# Nanobody design against Darcynin 1

Target, Darcynin 1 from Pseudomonadota (possibly a single domain of it): MNLMHKFTIFMLLTATPAWLRLSRPERNRIAGETLTGALAGLDVTHQHFDAEAFCGVCSDVAVFETDDLGAYYCVIERLRDTAIFREPYFEVVQIIPAIGDGFRQFEDREAPYAA

Starting nanobody, numbered sequentially rather than by an antibody scheme: QVQLQESGGGLVQPGGSLRLSCAASGSDFDLWALGWYRQAPGKQREQVATITGGGSTDYADSVKGRFTISRDNAKNTVYLQMNSLKPEDTAVYYCNALYYEWGGPLERSWGQGTQVTVSS

This is the structural model for those sequences.
């Protein structure tokens, strides 16, 4: 039952001009400190994707994975007060929560011998 | 890639003190979030203390006022000063590093653990 609830959250973001004016070392410092601080002590993974070349609606996608949405909520609460969102360096376009393999897991519960 | 090595564990009487150290290999240590976790037999691993690159600390309620996390960025080392030790502090203590470079994945590394035993 609990193994069905691996959540993948796609956060679509647009970089602001303030972020774009930063040097690479400044970007690394801000991102490193803010993301490691936000995720410290929490069982949430994070991955970043560049989307600007492929997407007209956002420049970046942050992906979070967890089996504990409460932990994800804590990550977001920590992040909202960082430079990332306060300057802001990024603005949230959309948040898309999803369950990996949800339909297959549902079918396995409804038809245990069908697999 | 990143390696963490704990030291400083041992046997100590109730009320005593120990200082754990965790030496890290890797660049940009000053940007990492570092932590100490512990696991007692039959229990889940729990957070004891964390320290961010900016120096902000957080502690489990059970250790507040008794334990202090600190870091020495020149030595790539994080410490846990444990005072007023109680038998319930008996556990394997693990060092943890959380690190990130822009454009890559967020990474976690764990040490192998060091045993702390508090008993008469």
């Amino acid at each position: 039952m609990n193994l069905m609830h691996k959540f993948t959250i796609f956060m679509l973001l647009t970089a602001t001009p303030a972020w774009l004016r930063l040097s690479r070392p400044e970007r690394n410092r801000i991102a490193g400190e803010t993301l490691t601080g936000a995720l410290a002590g929490l069982d949430v993974t994070h991955q970043h994707f560049d989307a600007e070349a492929f997407c007209g609606v956002c420049s970046d996608v942050a992906v979070f994975e967890t089996d504990d949405l409460g932990a994800y909520y804590c990550v977001i609460e920590r992040l909202r007060d960082t430079a990332i969102f306060r300057e802001p360096y990024f603005e949230v376009v959309q948040i898309i929560p999803a369950i990996g393999d949800g339909f297959r897991q549902f079918e396995d519960r409804e038809a245990p011998y069908a697999a | 890639q990143v390696q963490l090595q704990e030291s400083g564990g041992g046997l100590v009487q109730p009320g005593g003190s120990l200082r754990l150290s965790c030496a890290a290999s890797g660049s940009d240590f000053d940007l990492w979030a570092l932590g100490w976790y512990r696991q007692a037999p039959g229990k889940q691993r729990e957070q004891v203390a964390t320290i961010t690159g900016g120096g902000s600390t957080d502690y489990a309620d059970s250790v507040k006022g008794r334990f202090t996390i600190s870091r020495d960025n020149a030595k790539n080392t994080v410490y846990l000063q444990m005072n007023s030790l109680k038998p319930e502090d008996t556990a394997v203590y693990y060092c943890n590093a959380l690190y990130y470079e822009w454009g890559g994945p967020l990474e976690r590394s764990w040490g192998q653990g060091t045993q702390v035993t508090v008993s008469s």

All structures and binding outcomes here are computed predictions, and none has been measured.

## 1. Y99T

What happens when Y99, in the binder's CDR3, becomes threonine? The variant is more likely to bind, by the model, and becomes the parent, the best design so far and the base for further mutations. The aromatic tyrosine and the smaller threonine both only graze the target's T36, so the contacts do not explain the gain.

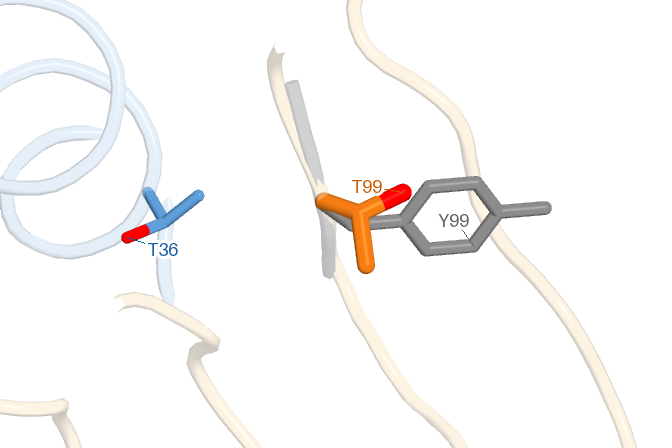
Y99T beside the target's T36, with the old side chain gray, the new one orange and the target's residues blue. Each close-up shows one of several predicted models, with close polar atoms joined by dashes; some don't hold up in repeat predictions, and the text doesn't count them.

## 2. L98I + Y100W

How does CDR3 fare with isoleucine at 98 and tryptophan at 100? The model rates binding as less likely, so the parent stays. I98 keeps the target's T36 but trades L39 for A40. W100 retains the tyrosine's packing against the target's A31, G32, L35 and H46, and adds H48. Nearby, the binder's W102 loses the target's F90 and swaps a backbone hydrogen bond to the target's N28 for a side-chain one. Losing the hydrophobic L39 and F90 contacts may matter, but neither mutation can be blamed alone.

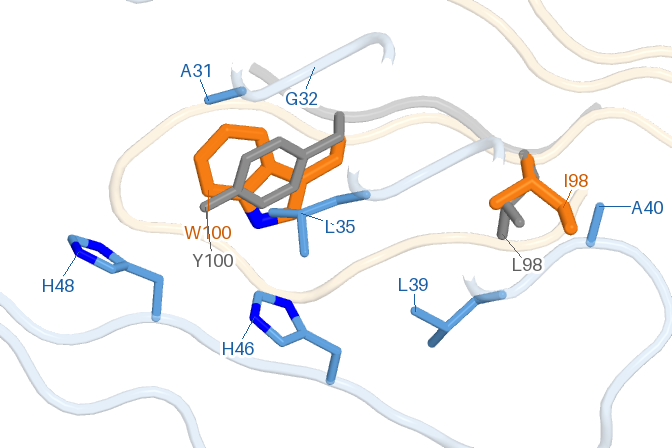
L98I + Y100W with the target's A31, G32, L35, L39, A40, H46 and H48.

## 3. T50R + G103A

What about arginine at 50 in CDR2, with alanine at 103 in CDR3? This pair is far less likely to bind in the model and is dropped. T50 only brushes the target's G41, whereas R50 rests on A40 and brings its positive charge near the target's R78, a plausible source of repulsion. A103 loses the glycine's faint touch on the target's H48. The binder's T52, Y100 and W102 also give up contacts with the target's G37, H46 and N28, respectively.

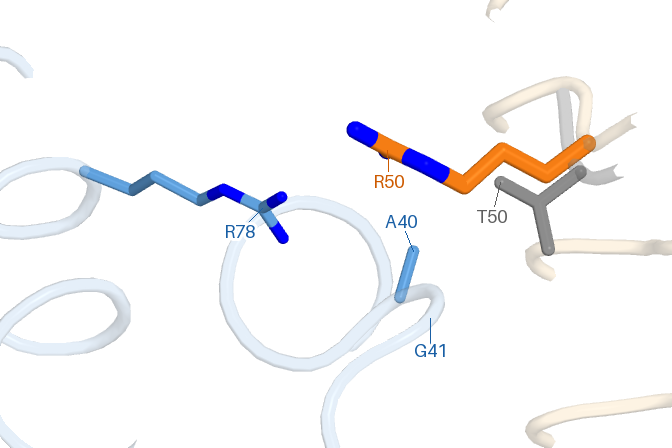
T50R with the target's A40, G41 and R78.

## 4. Y100W + W102N

What if CDR3 gains a tryptophan at 100 and exchanges the one at 102 for asparagine? Predicted binding becomes more likely, and both mutations pass into the new parent. W100 still covers the target's A31, G32 and L35, though no longer H46, and now hydrogen-bonds to the side chain and backbone of the target's N28. N102 only skims N28, giving up the old tryptophan's broad packing on the target's W19, N28, A31, H48 and F90.

The backbone of the binder's G103 now bonds to N28, while the binder's L106 gains the target's T36 and loses its backbone bond to H46. Since Y100W also appears in variant 2, its value seems to depend on its neighbors. A smaller residue at 102 may let the loop settle differently against the target's helix.

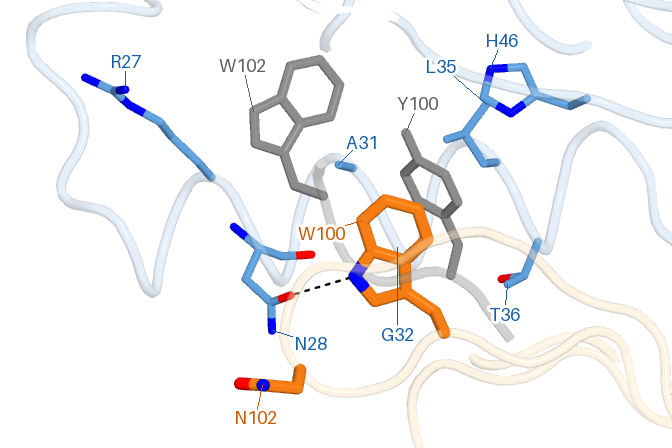
Y100W + W102N with the target's N28, A31, G32, L35, T36 and H46.

## 5. G103P + L106F

How do proline at 103 and phenylalanine at 106 affect CDR3? By the model, they make binding much less likely, and the parent is kept. No reliable bound structure emerges, so only the old contacts offer clues. G103 bonds to the target's N28 through its backbone, which proline would stiffen and deprive of its NH. L106 lies against the target's L35, T36, L39 and H46, where a rigid ring may fit poorly.

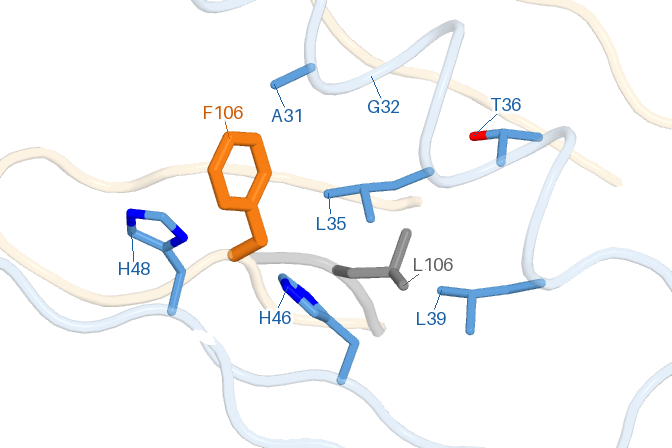
L106F with the target's L35, T36, L39 and H46.

## 6. L98S + G103I

What comes of serine at 98 and isoleucine at 103, both in CDR3? The computed chance of binding falls sharply, and neither is retained. The variant's position on the target is uncertain. Small, polar serine probably cannot replace the packing of L98 on the target's T36 and L39, and β-branched isoleucine may distort the backbone that bonds to the target's N28.

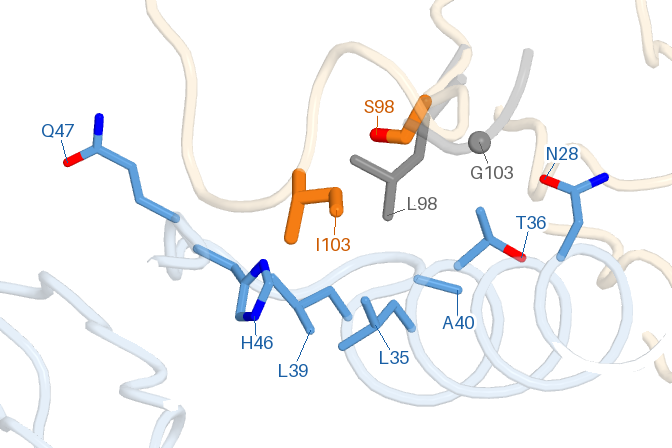
L98S + G103I laid onto the parent's pose, with the target's N28, T36 and L39.

## 7. A33L + L106I

What does leucine at 33 in CDR1 do alongside isoleucine at 106 in CDR3? The model finds this variant far less likely to bind, leaving the parent in place. It yields no dependable pose. The binder's A33 sits against the target's T36 and A40, perhaps with little room for more than a methyl group. Isoleucine at 106 is still hydrophobic, but its different branching could upset the fit against the target's L35 and L39.

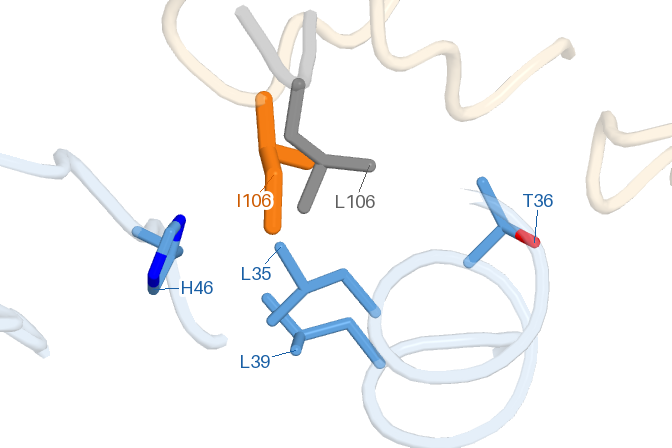
L106I laid onto the parent's pose, with the target's L35, T36, L39 and H46.

## 8. L98M + L106F

What if two CDR3 leucines become methionine and phenylalanine? Binding is predicted to be much less likely, so the leucines stay. In the parent both press on the target's T36 and L39, but the variant cannot be placed with confidence. Both replacements are hydrophobic, which suggests that shape matters on this patch too, although their separate effects are unknown.

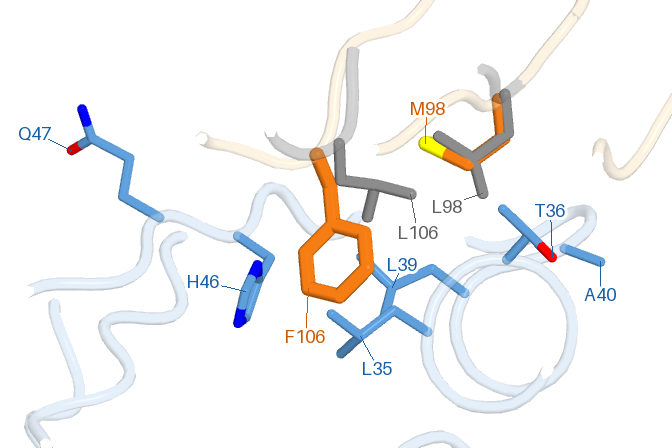
L98M + L106F laid onto the parent's pose, with the target's L35, T36, L39 and H46.

## 9. D30E

Does lengthening the acidic side chain at 30 in CDR1 matter? The variant is about as likely to bind as the parent, by the model, and is not adopted. D30 forms a salt bridge with the target's R29 in the starting design, but has no steady target contact in the current parent. Glutamate, despite its longer reach, finds none either.

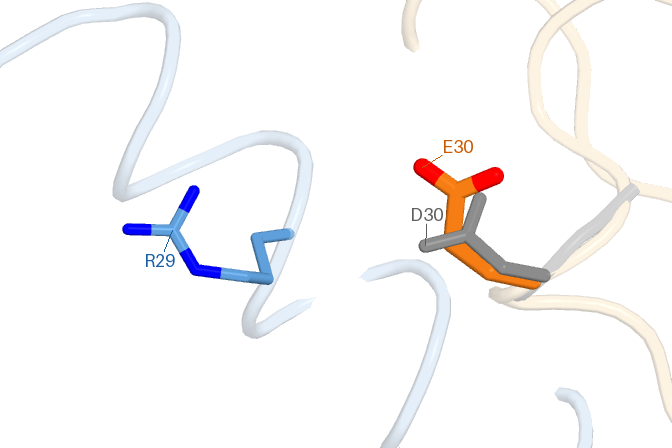
D30E near the target's R29.

## 10. A33L + T50V

How does leucine at 33 in CDR1 fare with valine at 50 in CDR2? The pair is far less likely to bind, according to the model, and is set aside. There is no trustworthy pose to inspect. Valine resembles threonine in shape, and T50 hardly meets the target's G41, so crowding by L33 at the target's T36 and A40 is the likelier cause. That fits variant 7, although A33L is never tested alone.

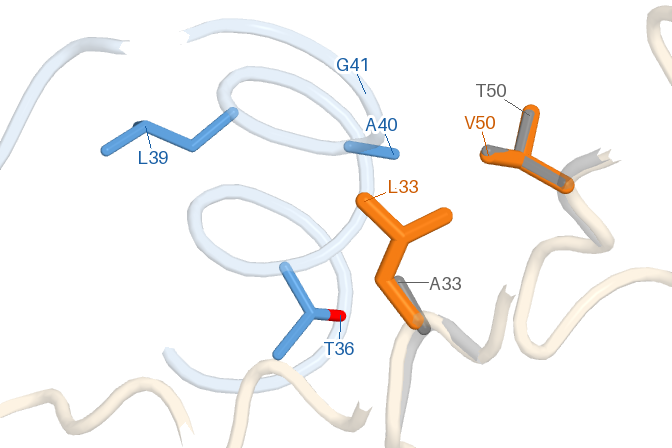
A33L + T50V laid onto the parent's pose, with the target's T36, L39, A40 and G41.

## 11. L98F + W100Y

What follows from phenylalanine at 98 and a return to tyrosine at 100 in CDR3? The modelled likelihood of binding drops steeply, and the parent stands. No convincing complex is predicted. Phenylalanine may be too bulky where L98 meets the target's T36 and L39, and tyrosine may not reproduce the tryptophan's hydrogen bonding to the target's N28.

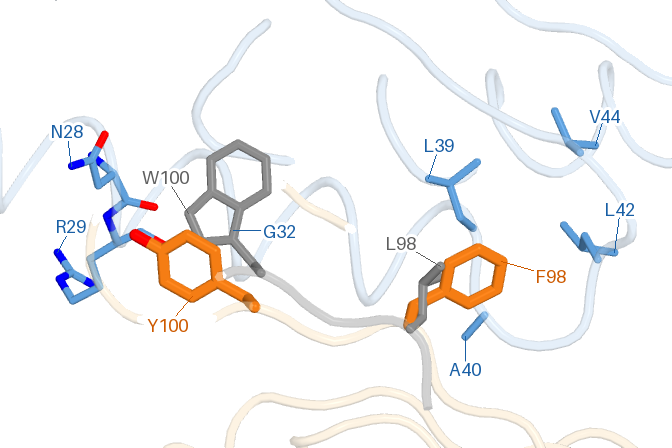
L98F + W100Y with the target's N28, G32, L39 and A40.

## 12. W100L

What does leucine at 100 in CDR3 do on its own? It leaves the binder far less likely to bind, by the model, so tryptophan stays. L100 still touches the target's A31 and G32, but loses L35 and the hydrogen bonding to N28. The binder's G103 also loses its bond to N28, and new contacts from the binder's N102 to that residue do not compensate. Tryptophan's broad ring and NH donor both appear useful here.

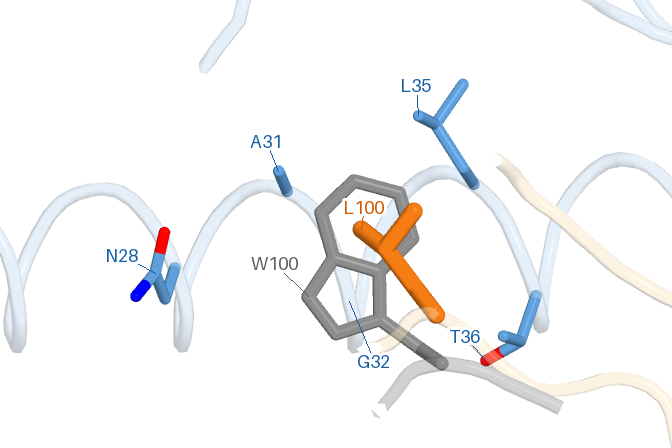
W100L with the target's N28, A31, G32, L35 and T36.

## 13. D28Y

What changes when the binder's D28, in CDR1, becomes tyrosine? The predicted chance of binding is essentially unchanged, and the parent is retained. Either side chain makes only glancing contact with the target's N28, which may be why such different residues fare alike. The binder's N102 gains a hydrogen bond to N28 without evident benefit.

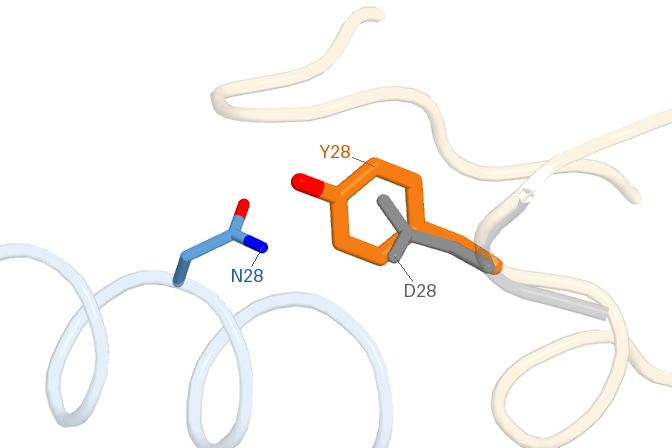
The binder's D28Y beside the target's N28.

## 14. G54A + G103N

What happens when glycines in CDR2 and CDR3 become alanine and asparagine? The model judges this variant more likely to bind, and it becomes the parent. Position 54 has no steady target contact before or after. N103 preserves the backbone hydrogen bond to the target's N28 and adds packing against it, while the binder's D28 now hydrogen-bonds to N28 too. The contacts point toward G103N, whose polar side chain suits that neighbor, but a contribution from G54A cannot be excluded.

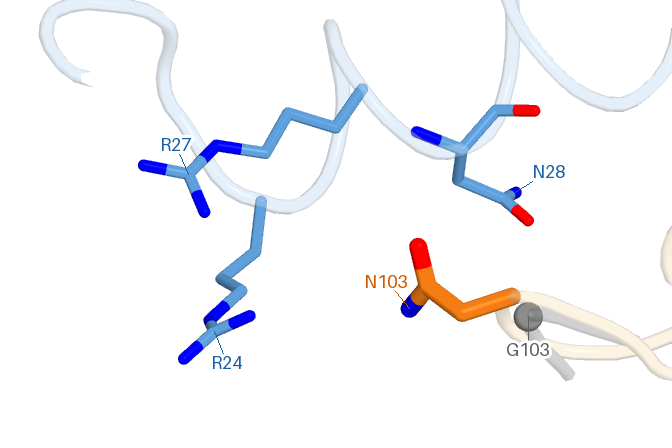
G103N with the target's R24, R27 and N28.

## 15. W100F

How does phenylalanine compare with tryptophan at 100 in CDR3? It makes binding less likely in the model and is not kept. F100 packs against the target's A31 and G32 but misses L35, and its ring has no donor for the target's N28. The binder's D28 also loses its bond to N28, while the binder's T52 gains contact with the target's G37. The penalty is milder than leucine's, though on a different parent, hinting that an aromatic ring does part of the job.

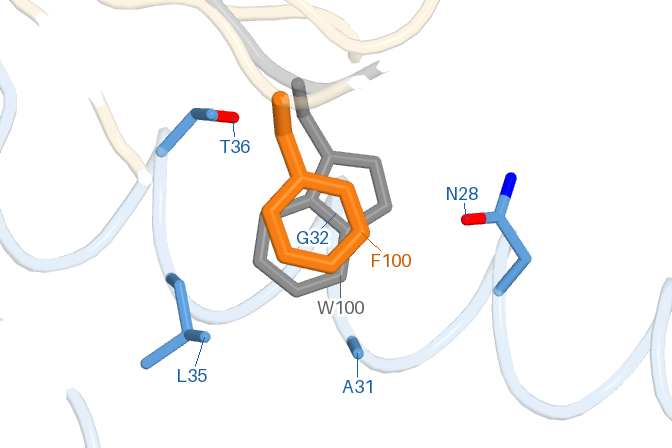
W100F with the target's N28, A31, G32, L35 and T36.

## 16. L31N + L106S

What if leucines in CDR1 and CDR3 become asparagine and serine? Computed binding is much less likely, and both leucines remain. The binder's N31 keeps the backbone bond to the target's T36 but stops packing on R29, G32 and E33. S106 hydrogen-bonds to the backbone of the target's H46 but leaves L35, T36 and L39. Among other shifts, the binder's A54 gains a backbone bond to the target's E33, and W100 loses its bond to the backbone of the target's N28. The new polar contacts apparently cannot repay the lost packing.

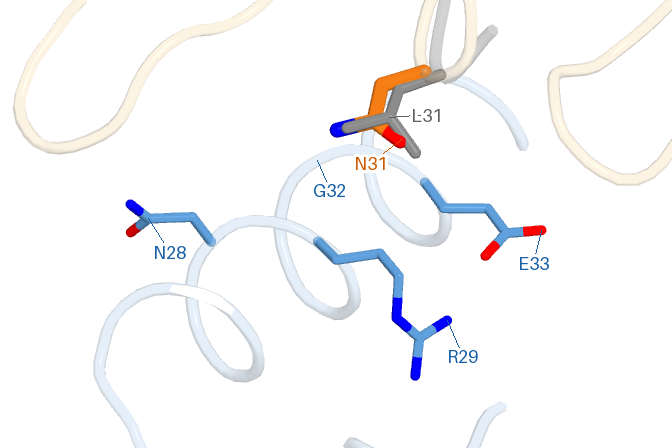
L31N with the target's N28, R29, G32 and E33.

## 17. L31E + N103R

How do glutamate at 31 in CDR1 and arginine at 103 in CDR3 fare together? By the model, the variant is far less likely to bind, so the parent is unchanged. No pose is reliable, which leaves the cause open. Glutamate replaces a leucine that packs on the target's R29, G32 and E33, and might be repelled by E33. Arginine could disturb the contact with the target's N28 and bring positive charge near its R24 and R27.

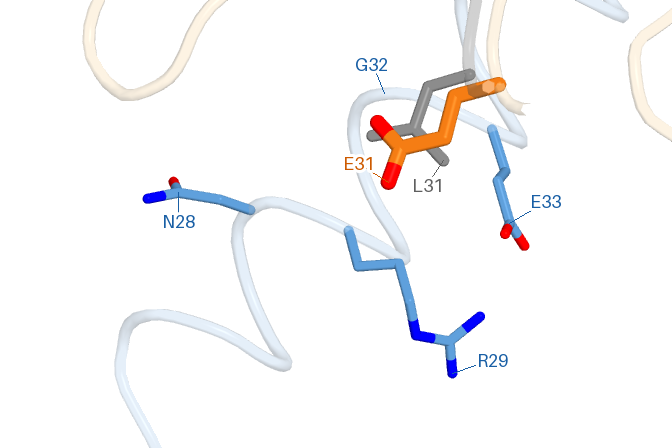
L31E with the target's N28, R29, G32 and E33.

## The resulting design

The best design is variant 14, carrying G54A + Y99T + Y100W + W102N + G103N. By the model it is far more likely to bind than the starting nanobody, and its predicted interface is moderately confident.

Final sequence: QVQLQESGGGLVQPGGSLRLSCAASGSDFDLWALGWYRQAPGKQREQVATITGAGSTDYADSVKGRFTISRDNAKNTVYLQMNSLKPEDTAVYYCNALTWENNGPLERSWGQGTQVTVSS

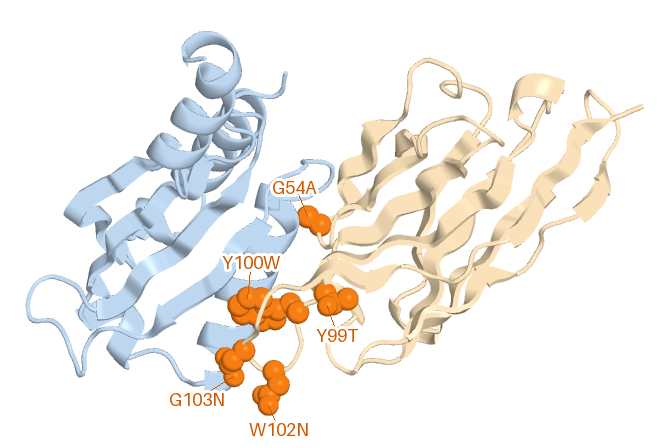
The whole final complex, with the target pale blue, the binder pale orange and the side chains that differ from the start as orange spheres.

## What this target wants from a binder

The predictions favor a binder that covers the target's helical face from N28 to L39, pairing hydrogen bonds at N28 with hydrophobic packing further along. Binder position 100 has the clearest preference: with asparagine at 102, tryptophan bonds to N28 and spans the target's A31, G32 and L35, while leucine and phenylalanine each do worse. The binder's N103 and D28 also engage N28, though tyrosine at 28 makes little difference in an earlier parent.

The favored designs keep leucine at binder positions 31, 98 and 106, facing the target's R29–E33 stretch, L39 and the patch between L35 and H46, respectively. They also keep a small alanine at 33 against the target's T36 and A40, and the untested R108, which bonds to the backbone of the target's L42 and V44. Away from close contact, they carry threonine at 99 and alanine at 54.

The predictions disfavor polar or differently shaped replacements for those leucines, extra bulk at 33, arginine at 50 near the target's R78, and alanine, proline, isoleucine or arginine at 103. These cautions all come from paired mutations, so each is less certain than the preference for tryptophan at 100.